A nanobody against archaeal prefoldin subunit beta

Target, prefoldin subunit beta from Archaea: MVELNLTPHLQEKLEQAQKLQGELEVIVAQRYQLEVSLKEVEKSLEELEKVGDDAPIYKHVGSILVRAKSKDEVKKELEEKKEMLELRIKAVQRQQELLQKKYEEIQREFAAAYGGGAVSG

Starting nanobody, numbered sequentially rather than by an antibody scheme: EVKLVESGGGLVQPGGSLRLSCAASGSGVSIEPFGWYRQTPGKQRDLVADILSENNILYGDSVKGRFTISRDNTKNTVYLQMNSLKPEDTAVYYCYGEDEDGKGYWGQGTQVTVSS

All structures and binding outcomes described here are computed predictions, not measurements.

1. The variant p.Asn56Thr/p.Leu58Thr, both changes in CDR2, is predicted to be severely damaging. In the starting design, Asn56 only brushes target Ile27, Gln30 and Gln95, while Leu58 rests against target Arg88, Ala91 and Val92 on a helix. The variant has no reliable bound arrangement, so its contacts cannot be read. A short, polar threonine probably covers that largely nonpolar patch less well than leucine, although the two changes are not separated. The start remains the running best.

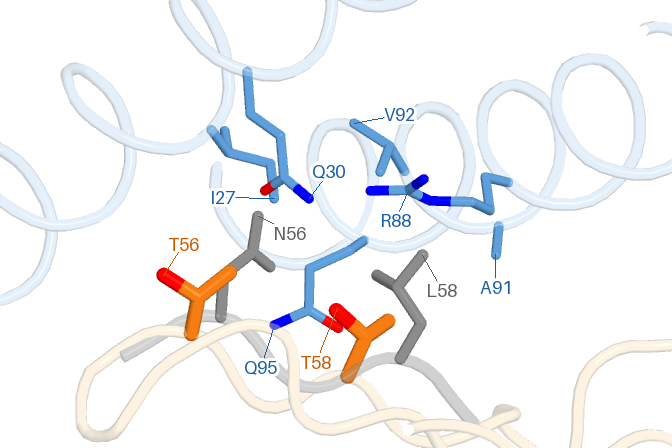
Close-up of p.Asn56Thr/p.Leu58Thr with target Ile27, Gln30, Arg88, Ala91, Val92 and Gln95, showing old side chains in gray, new ones in orange and target residues in blue. Dashes in these pictures mark polar contacts in a single prediction; the text counts only contacts that most of the models share.

2. With p.Leu52Gln/p.Asp101Arg, predicted affinity is essentially unchanged. In CDR2, Leu52 lies against target Arg88, whereas glutamine only grazes it and target Leu34. In CDR3, position 101 trades a hydrogen bond to the backbone of target Gly62 for packing against target Val61. Binder Asn56 also gains a hydrogen bond to target Gln30, and binder Leu47 loses touch with target Arg88. Even a charge reversal is accommodated, suggesting that the aspartate is dispensable. Neither change is kept.

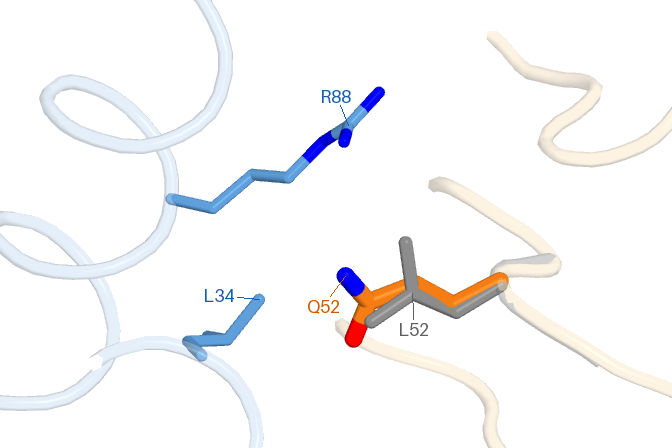
The p.Leu52Gln change beside target Leu34 and Arg88, with the old binder laid onto the new pose.

3. For p.Asp50Trp in CDR2, predicted affinity decreases sharply. Asp50 forms a salt bridge with target Arg88, a side chain that the binder surrounds with Pro33, Leu47, Leu52, Leu58 and Glu98. With tryptophan, no dependable complex emerges. The likely explanation is that a bulky, neutral ring both removes a counter-charge and crowds the space around the arginine. Asp50 stays.

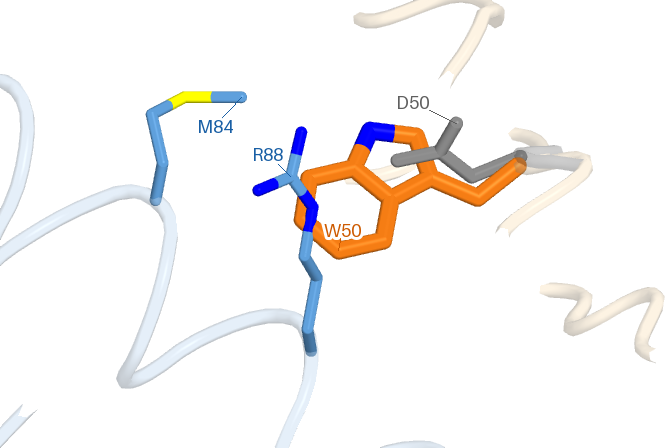
The p.Asp50Trp change near target Met84 and Arg88, with the variant laid onto the earlier design's pose.

4. The pair p.Pro33Leu/p.Asp101Gly is predicted to be tolerated, with no clear gain. Pro33 in CDR1 sits against target Arg88, which leucine hardly reaches, and binder Leu52 loses its contact there too. Gly101 gives up the aspartate's hydrogen bond and merely skims target His60, Val61 and Gly62. New interactions may compensate: binder Asn56 hydrogen-bonds to target Gln30, binder Glu98 pairs with target Lys81, and binder Lys103 leans on target Glu77. The running best is still the start.

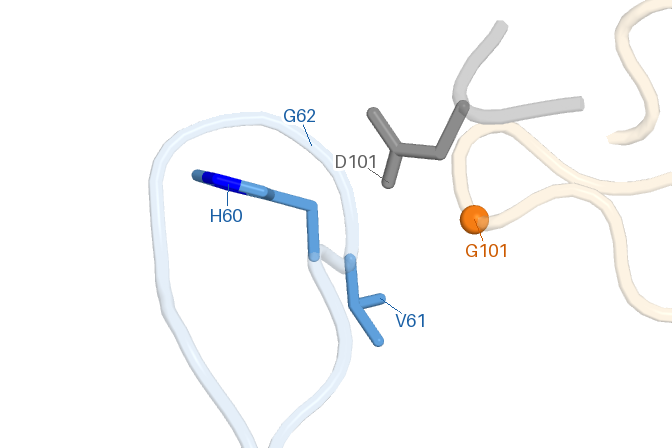
The p.Asp101Gly change with target His60, Val61 and Gly62.

5. With p.Asp101Phe, predicted affinity increases. The aspartate's hydrogen bond to target Gly62 gives way to packing against target Val61 and Val66, and the Phe101 backbone hydrogen-bonds to target Lys59. An aromatic ring suits these valines, and burying their nonpolar surface plausibly supplies the gain. The hydrogen bond from binder Asn56 to target Gln30 appears again, but it also appeared in two neutral variants, so it is a weaker explanation. This variant becomes the running best.

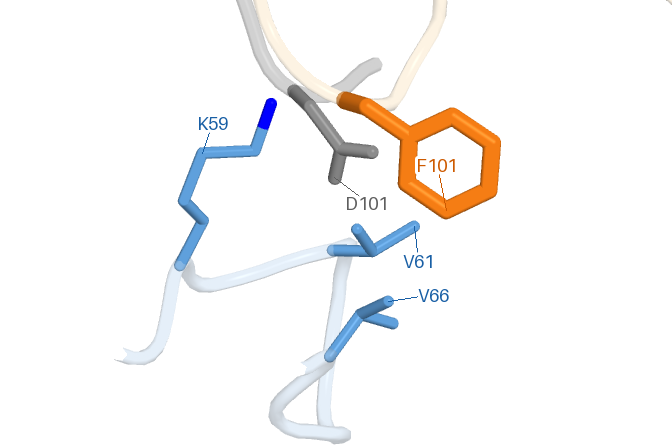
The p.Asp101Phe change with target Lys59, Val61 and Val66, with the old binder laid onto the new pose.

6. Combining p.Leu52Asp/p.Lys103Arg is predicted to be strongly damaging. Leu52 lay against target Arg88, but Asp52 finds no lasting partner. In CDR3, Arg103 does more than the lysine, turning a faint contact with target Glu77 into a salt bridge and reaching target Lys59. Elsewhere the interface shifts. Binder Pro33 and Leu47 lose their packing with target Arg88, and binder Tyr37 loses a hydrogen bond to it, while binder Arg45, Asp46 and Asp50 add contacts with target Leu87, Lys90 and Arg88, respectively. Another carboxylate close to binder Asp50 may unsettle the arginine's surroundings, though neither change is tested alone. Both are dropped.

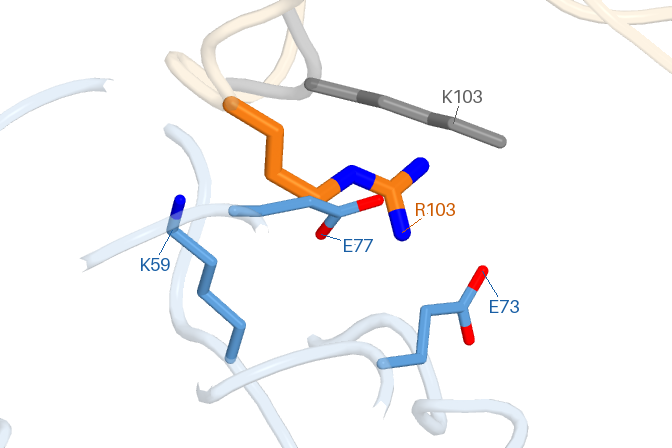
The p.Lys103Arg change with target Lys59, Glu73 and Glu77.

7. The variant p.Ile31Leu/p.Asn56Leu is predicted to be advantageous. Position 31 in CDR1 has no persistent target contact with either residue. At position 56, leucine replaces the hydrogen bond to target Gln30 with packing against Ile27 and Gln30, a natural fit for an aliphatic side chain. The backbone of binder Ile57 now hydrogen-bonds to target Gln95, binder Leu58 settles against target Ala91, and framework Arg45 forms a salt bridge with target Glu83, although binder Leu52 leaves target Arg88. The contacts point toward position 56, but an indirect effect of Leu31 cannot be excluded. Both changes join Phe101 in the running best.

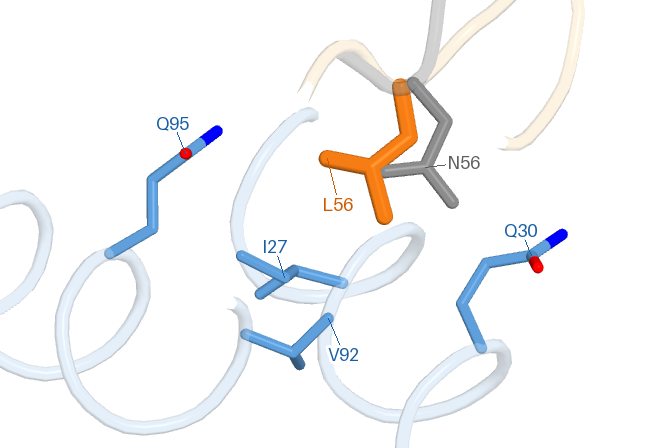
The p.Asn56Leu change with target Ile27, Gln30, Val92 and Gln95, with the old binder laid onto the new pose.

8. Predicted affinity decreases with p.Pro33Ala/p.Phe101Tyr. Alanine keeps only a trace of the proline's contact with target Arg88. Phe101, which in the running best lies over target Val61 and Gly62, becomes a tyrosine with no consistent contact. Binder Leu52 returns to target Arg88, but the backbone hydrogen bond from binder Ile57 to target Gln95 disappears. The added hydroxyl may suit the valine patch poorly, alanine may support the site less well than proline, or both. Neither is carried forward.

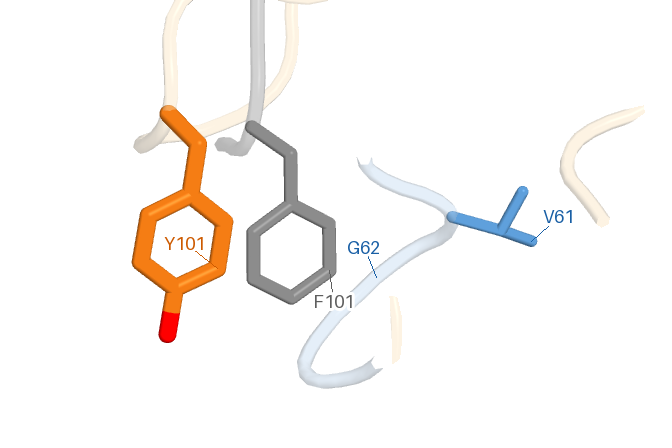
The p.Phe101Tyr change with target Val61 and Gly62.

9. On its own, p.Tyr96Phe is predicted to be tolerated, leaving the design about level with the running best. Either ring at this position at the base of CDR3 rests against target Met84. The contact therefore seems to need no hydroxyl, as expected for an aromatic ring meeting a methionine. Tyr96 is retained.

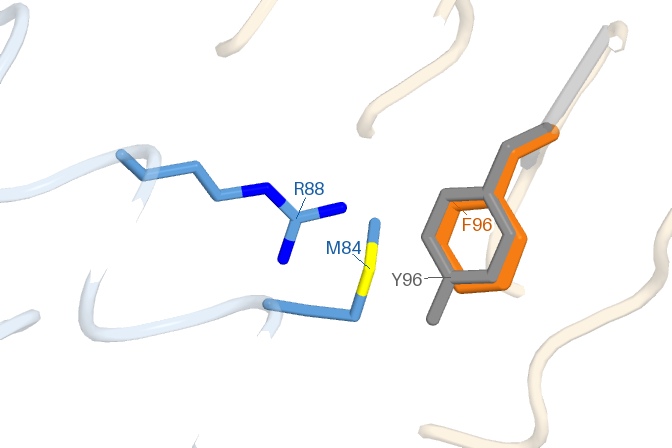
The p.Tyr96Phe change with target Met84 and Arg88.

10. The combination p.Pro33Ala/p.Phe101Met is predicted to be damaging. Methionine preserves the packing against target Val61 and Gly62, while Ala33 loses hold of target Arg88. Binder Leu52 moves back to that arginine, but several polar links vanish: binder Tyr37 to target Arg88, binder Arg45 to target Glu83, and the binder Ile57 backbone to target Gln95. Ala33 is shared with variant 8, which makes it a suspect, but both variants also remove Phe101. The running best stands.

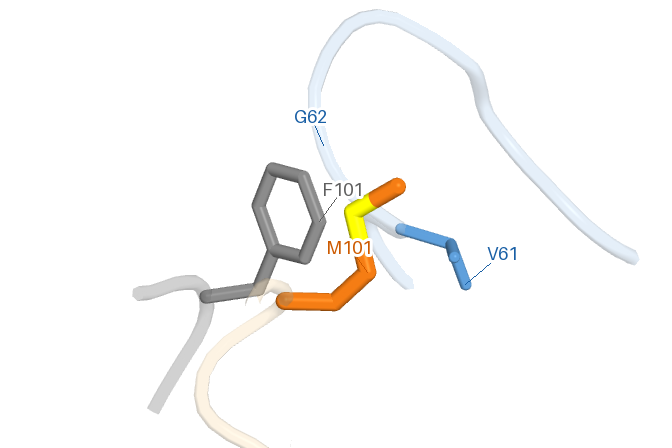
The p.Phe101Met change with target Val61 and Gly62.

11. With p.Leu52Gln/p.Gly102Asp, predicted affinity holds roughly steady. Leu52 now contacts target Leu34, and glutamine keeps that contact while adding a hydrogen bond to target Arg88. In exchange, the arginine loses its hydrogen bond with binder Tyr37 and its salt bridge with binder Asp50, so it appears to swap partners for no net benefit. Position 102 in CDR3 hydrogen-bonds to target Lys81 through its backbone, which either residue can do. The changes are not adopted.

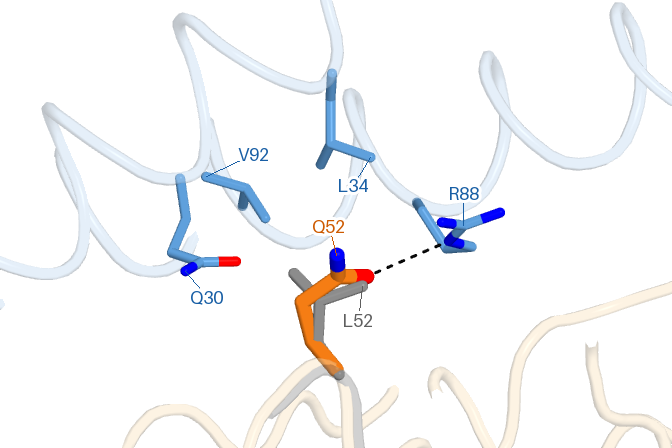
The p.Leu52Gln change with target Gln30, Leu34, Arg88 and Val92.

12. The variant p.Pro33Val/p.Tyr96Thr is predicted to be tolerated, without improving on the running best. Val33 no longer contacts target Arg88, and the small Thr96 scarcely reaches target Met84. Binder Tyr37 loses its interactions with both, and binder Leu47 leaves the arginine. However, binder Phe34 now lies against target Met84 and Arg88, and binder Arg45 against target Leu87. This repacking may explain the neutral result, and it shows that proline is not always required at position 33. Neither change is kept.

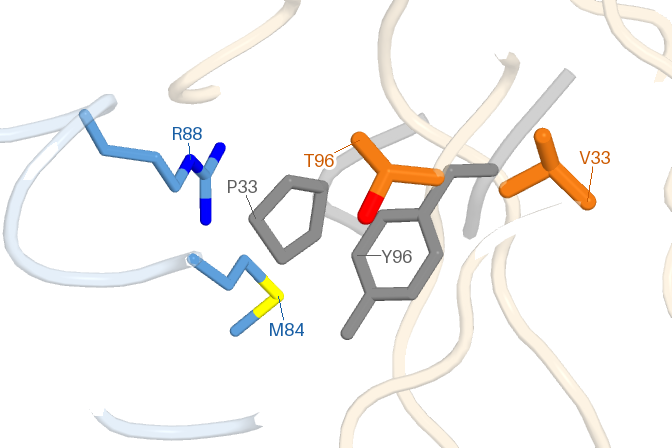
The p.Pro33Val/p.Tyr96Thr changes with target Met84 and Arg88.

13. For p.Asp50Glu/p.Ser53Thr, both in CDR2, predicted affinity increases. Glu50 maintains the salt bridge with target Arg88, and Thr53, like the serine, makes only glancing contact with target Gln30. No new interaction appears, and binder Leu47 loses a contact with target Ala91, so the contacts do not account for the gain. The longer acid might meet the arginine at a better angle, or threonine might steady the loop. Both changes enter the running best.

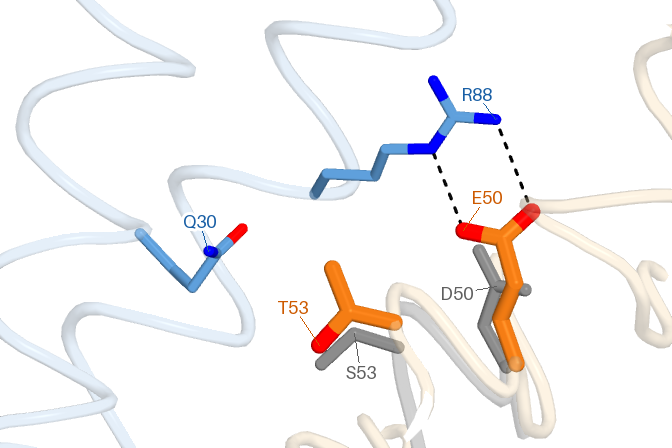
The p.Asp50Glu/p.Ser53Thr changes with target Gln30 and Arg88.

14. Predicted affinity is little altered by p.Gly102Asp/p.Lys103Arg. Gly102 only just reaches target Lys81, whereas Asp102 makes a backbone hydrogen bond to it. Neither lysine nor arginine at position 103 engages the target consistently. This stretch of CDR3 seems permissive, and the tolerance of Arg103 here hints that Asp52 caused the trouble in variant 6, albeit in a different background. The running best is unchanged.

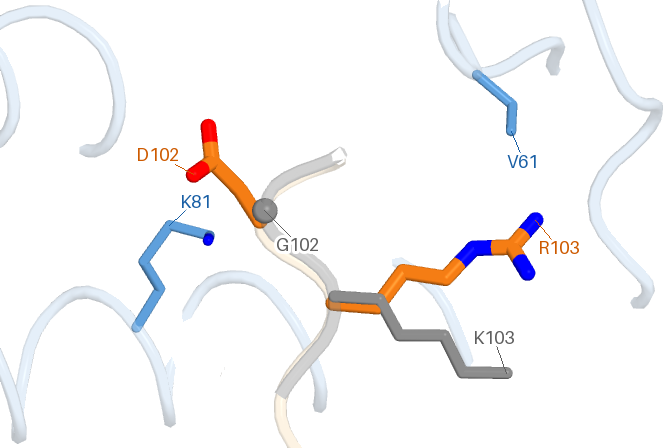
The p.Gly102Asp/p.Lys103Arg changes with target Val61 and Lys81.

15. With p.Pro33Thr/p.Leu56Met, predicted affinity decreases steeply. Threonine retains little of the proline's packing with target Arg88. Methionine keeps the leucine's contacts with target Ile27 and Gln30 and extends to Val26. Yet binder Leu52 shifts from target Leu34 to Arg88, and the backbones of binder Ile57 and Tyr59 lose their hydrogen bonds to target Gln95. CDR2 appears to be seated differently, and either change could be responsible. Both are discarded.

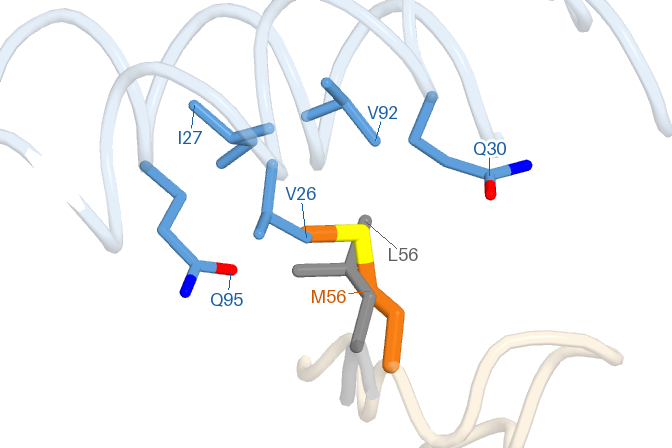
The p.Leu56Met change with target Val26, Ile27, Gln30, Val92 and Gln95.

16. The variant p.Thr53Asn/p.Leu58Ser is predicted to be highly damaging. Thr53 has only a marginal contact with target Gln30, whereas Leu58 covers target Arg88, Ala91 and Val92. After the changes, no trustworthy binding geometry is found. As in variant 1, a small hydroxyl-bearing residue replaces Leu58, so loss of that hydrophobic cover is the simplest inference, although each variant carries a second change. Neither change is taken up.

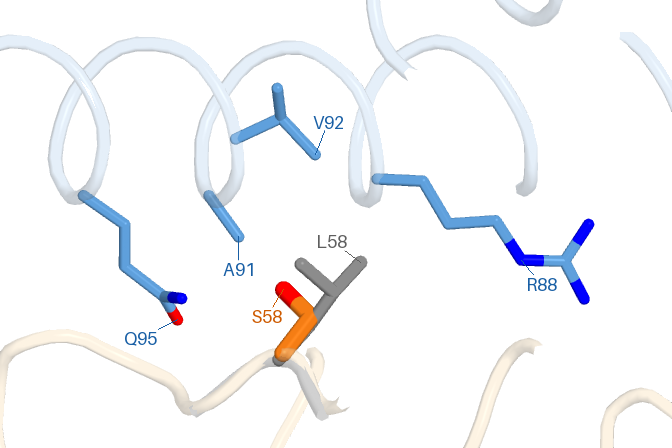
The p.Leu58Ser change with target Arg88, Ala91, Val92 and Gln95, with the variant laid onto the earlier design's pose.

The best design overall is variant 13, which carries p.Ile31Leu/p.Asp50Glu/p.Ser53Thr/p.Asn56Leu/p.Asp101Phe. Its interface is modelled with confidence, and its predicted affinity is far above that of the start.

Final nanobody: EVKLVESGGGLVQPGGSLRLSCAASGSGVSLEPFGWYRQTPGKQRDLVAEILTENLILYGDSVKGRFTISRDNTKNTVYLQMNSLKPEDTAVYYCYGEDEFGKGYWGQGTQVTVSS

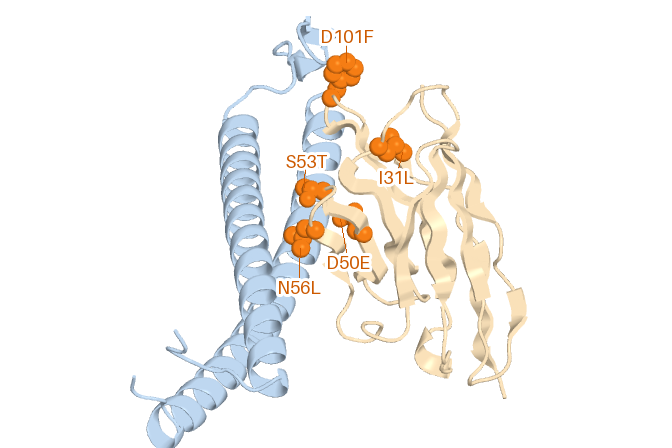
The whole final complex, with the target in pale blue, the binder in pale orange and side chains that differ from the start as orange spheres.

The predictions favor a binder organized around target Arg88, with acids at binder positions 50 and 98 and nonpolar packing from Pro33, Leu47 and Leu58. Glutamate is the acid at position 50 in the best design, though its contribution is not separated from that of Thr53. Binder Tyr37, Leu47, Tyr96 and Trp106 cover target Met84 and Leu87, and phenylalanine serves equally well at position 96. Binder Arg45 pairs with target Glu80 and Glu83, and binder Asp61 with target Arg94.

Further out, the predictions favor hydrophobic side chains: leucine at binder position 58 over target Ala91 and Val92, leucine at 56 against target Ile27 and Gln30, and phenylalanine at 101 by target Val61 and Gly62. The last is the only gain traced to a single change, although only its Gly62 contact persists in the final model. The backbone hydrogen bonds from binder Ile57 and Tyr59 to target Gln95 also look worth preserving.

The clearest thing to avoid is tryptophan in place of the acid at binder position 50. Paired changes also argue against small polar residues at 58, aspartate at 52, and alanine or threonine at 33. Glutamine at 52 and the changes tried at 102 and 103 can be accommodated but bring no predicted benefit.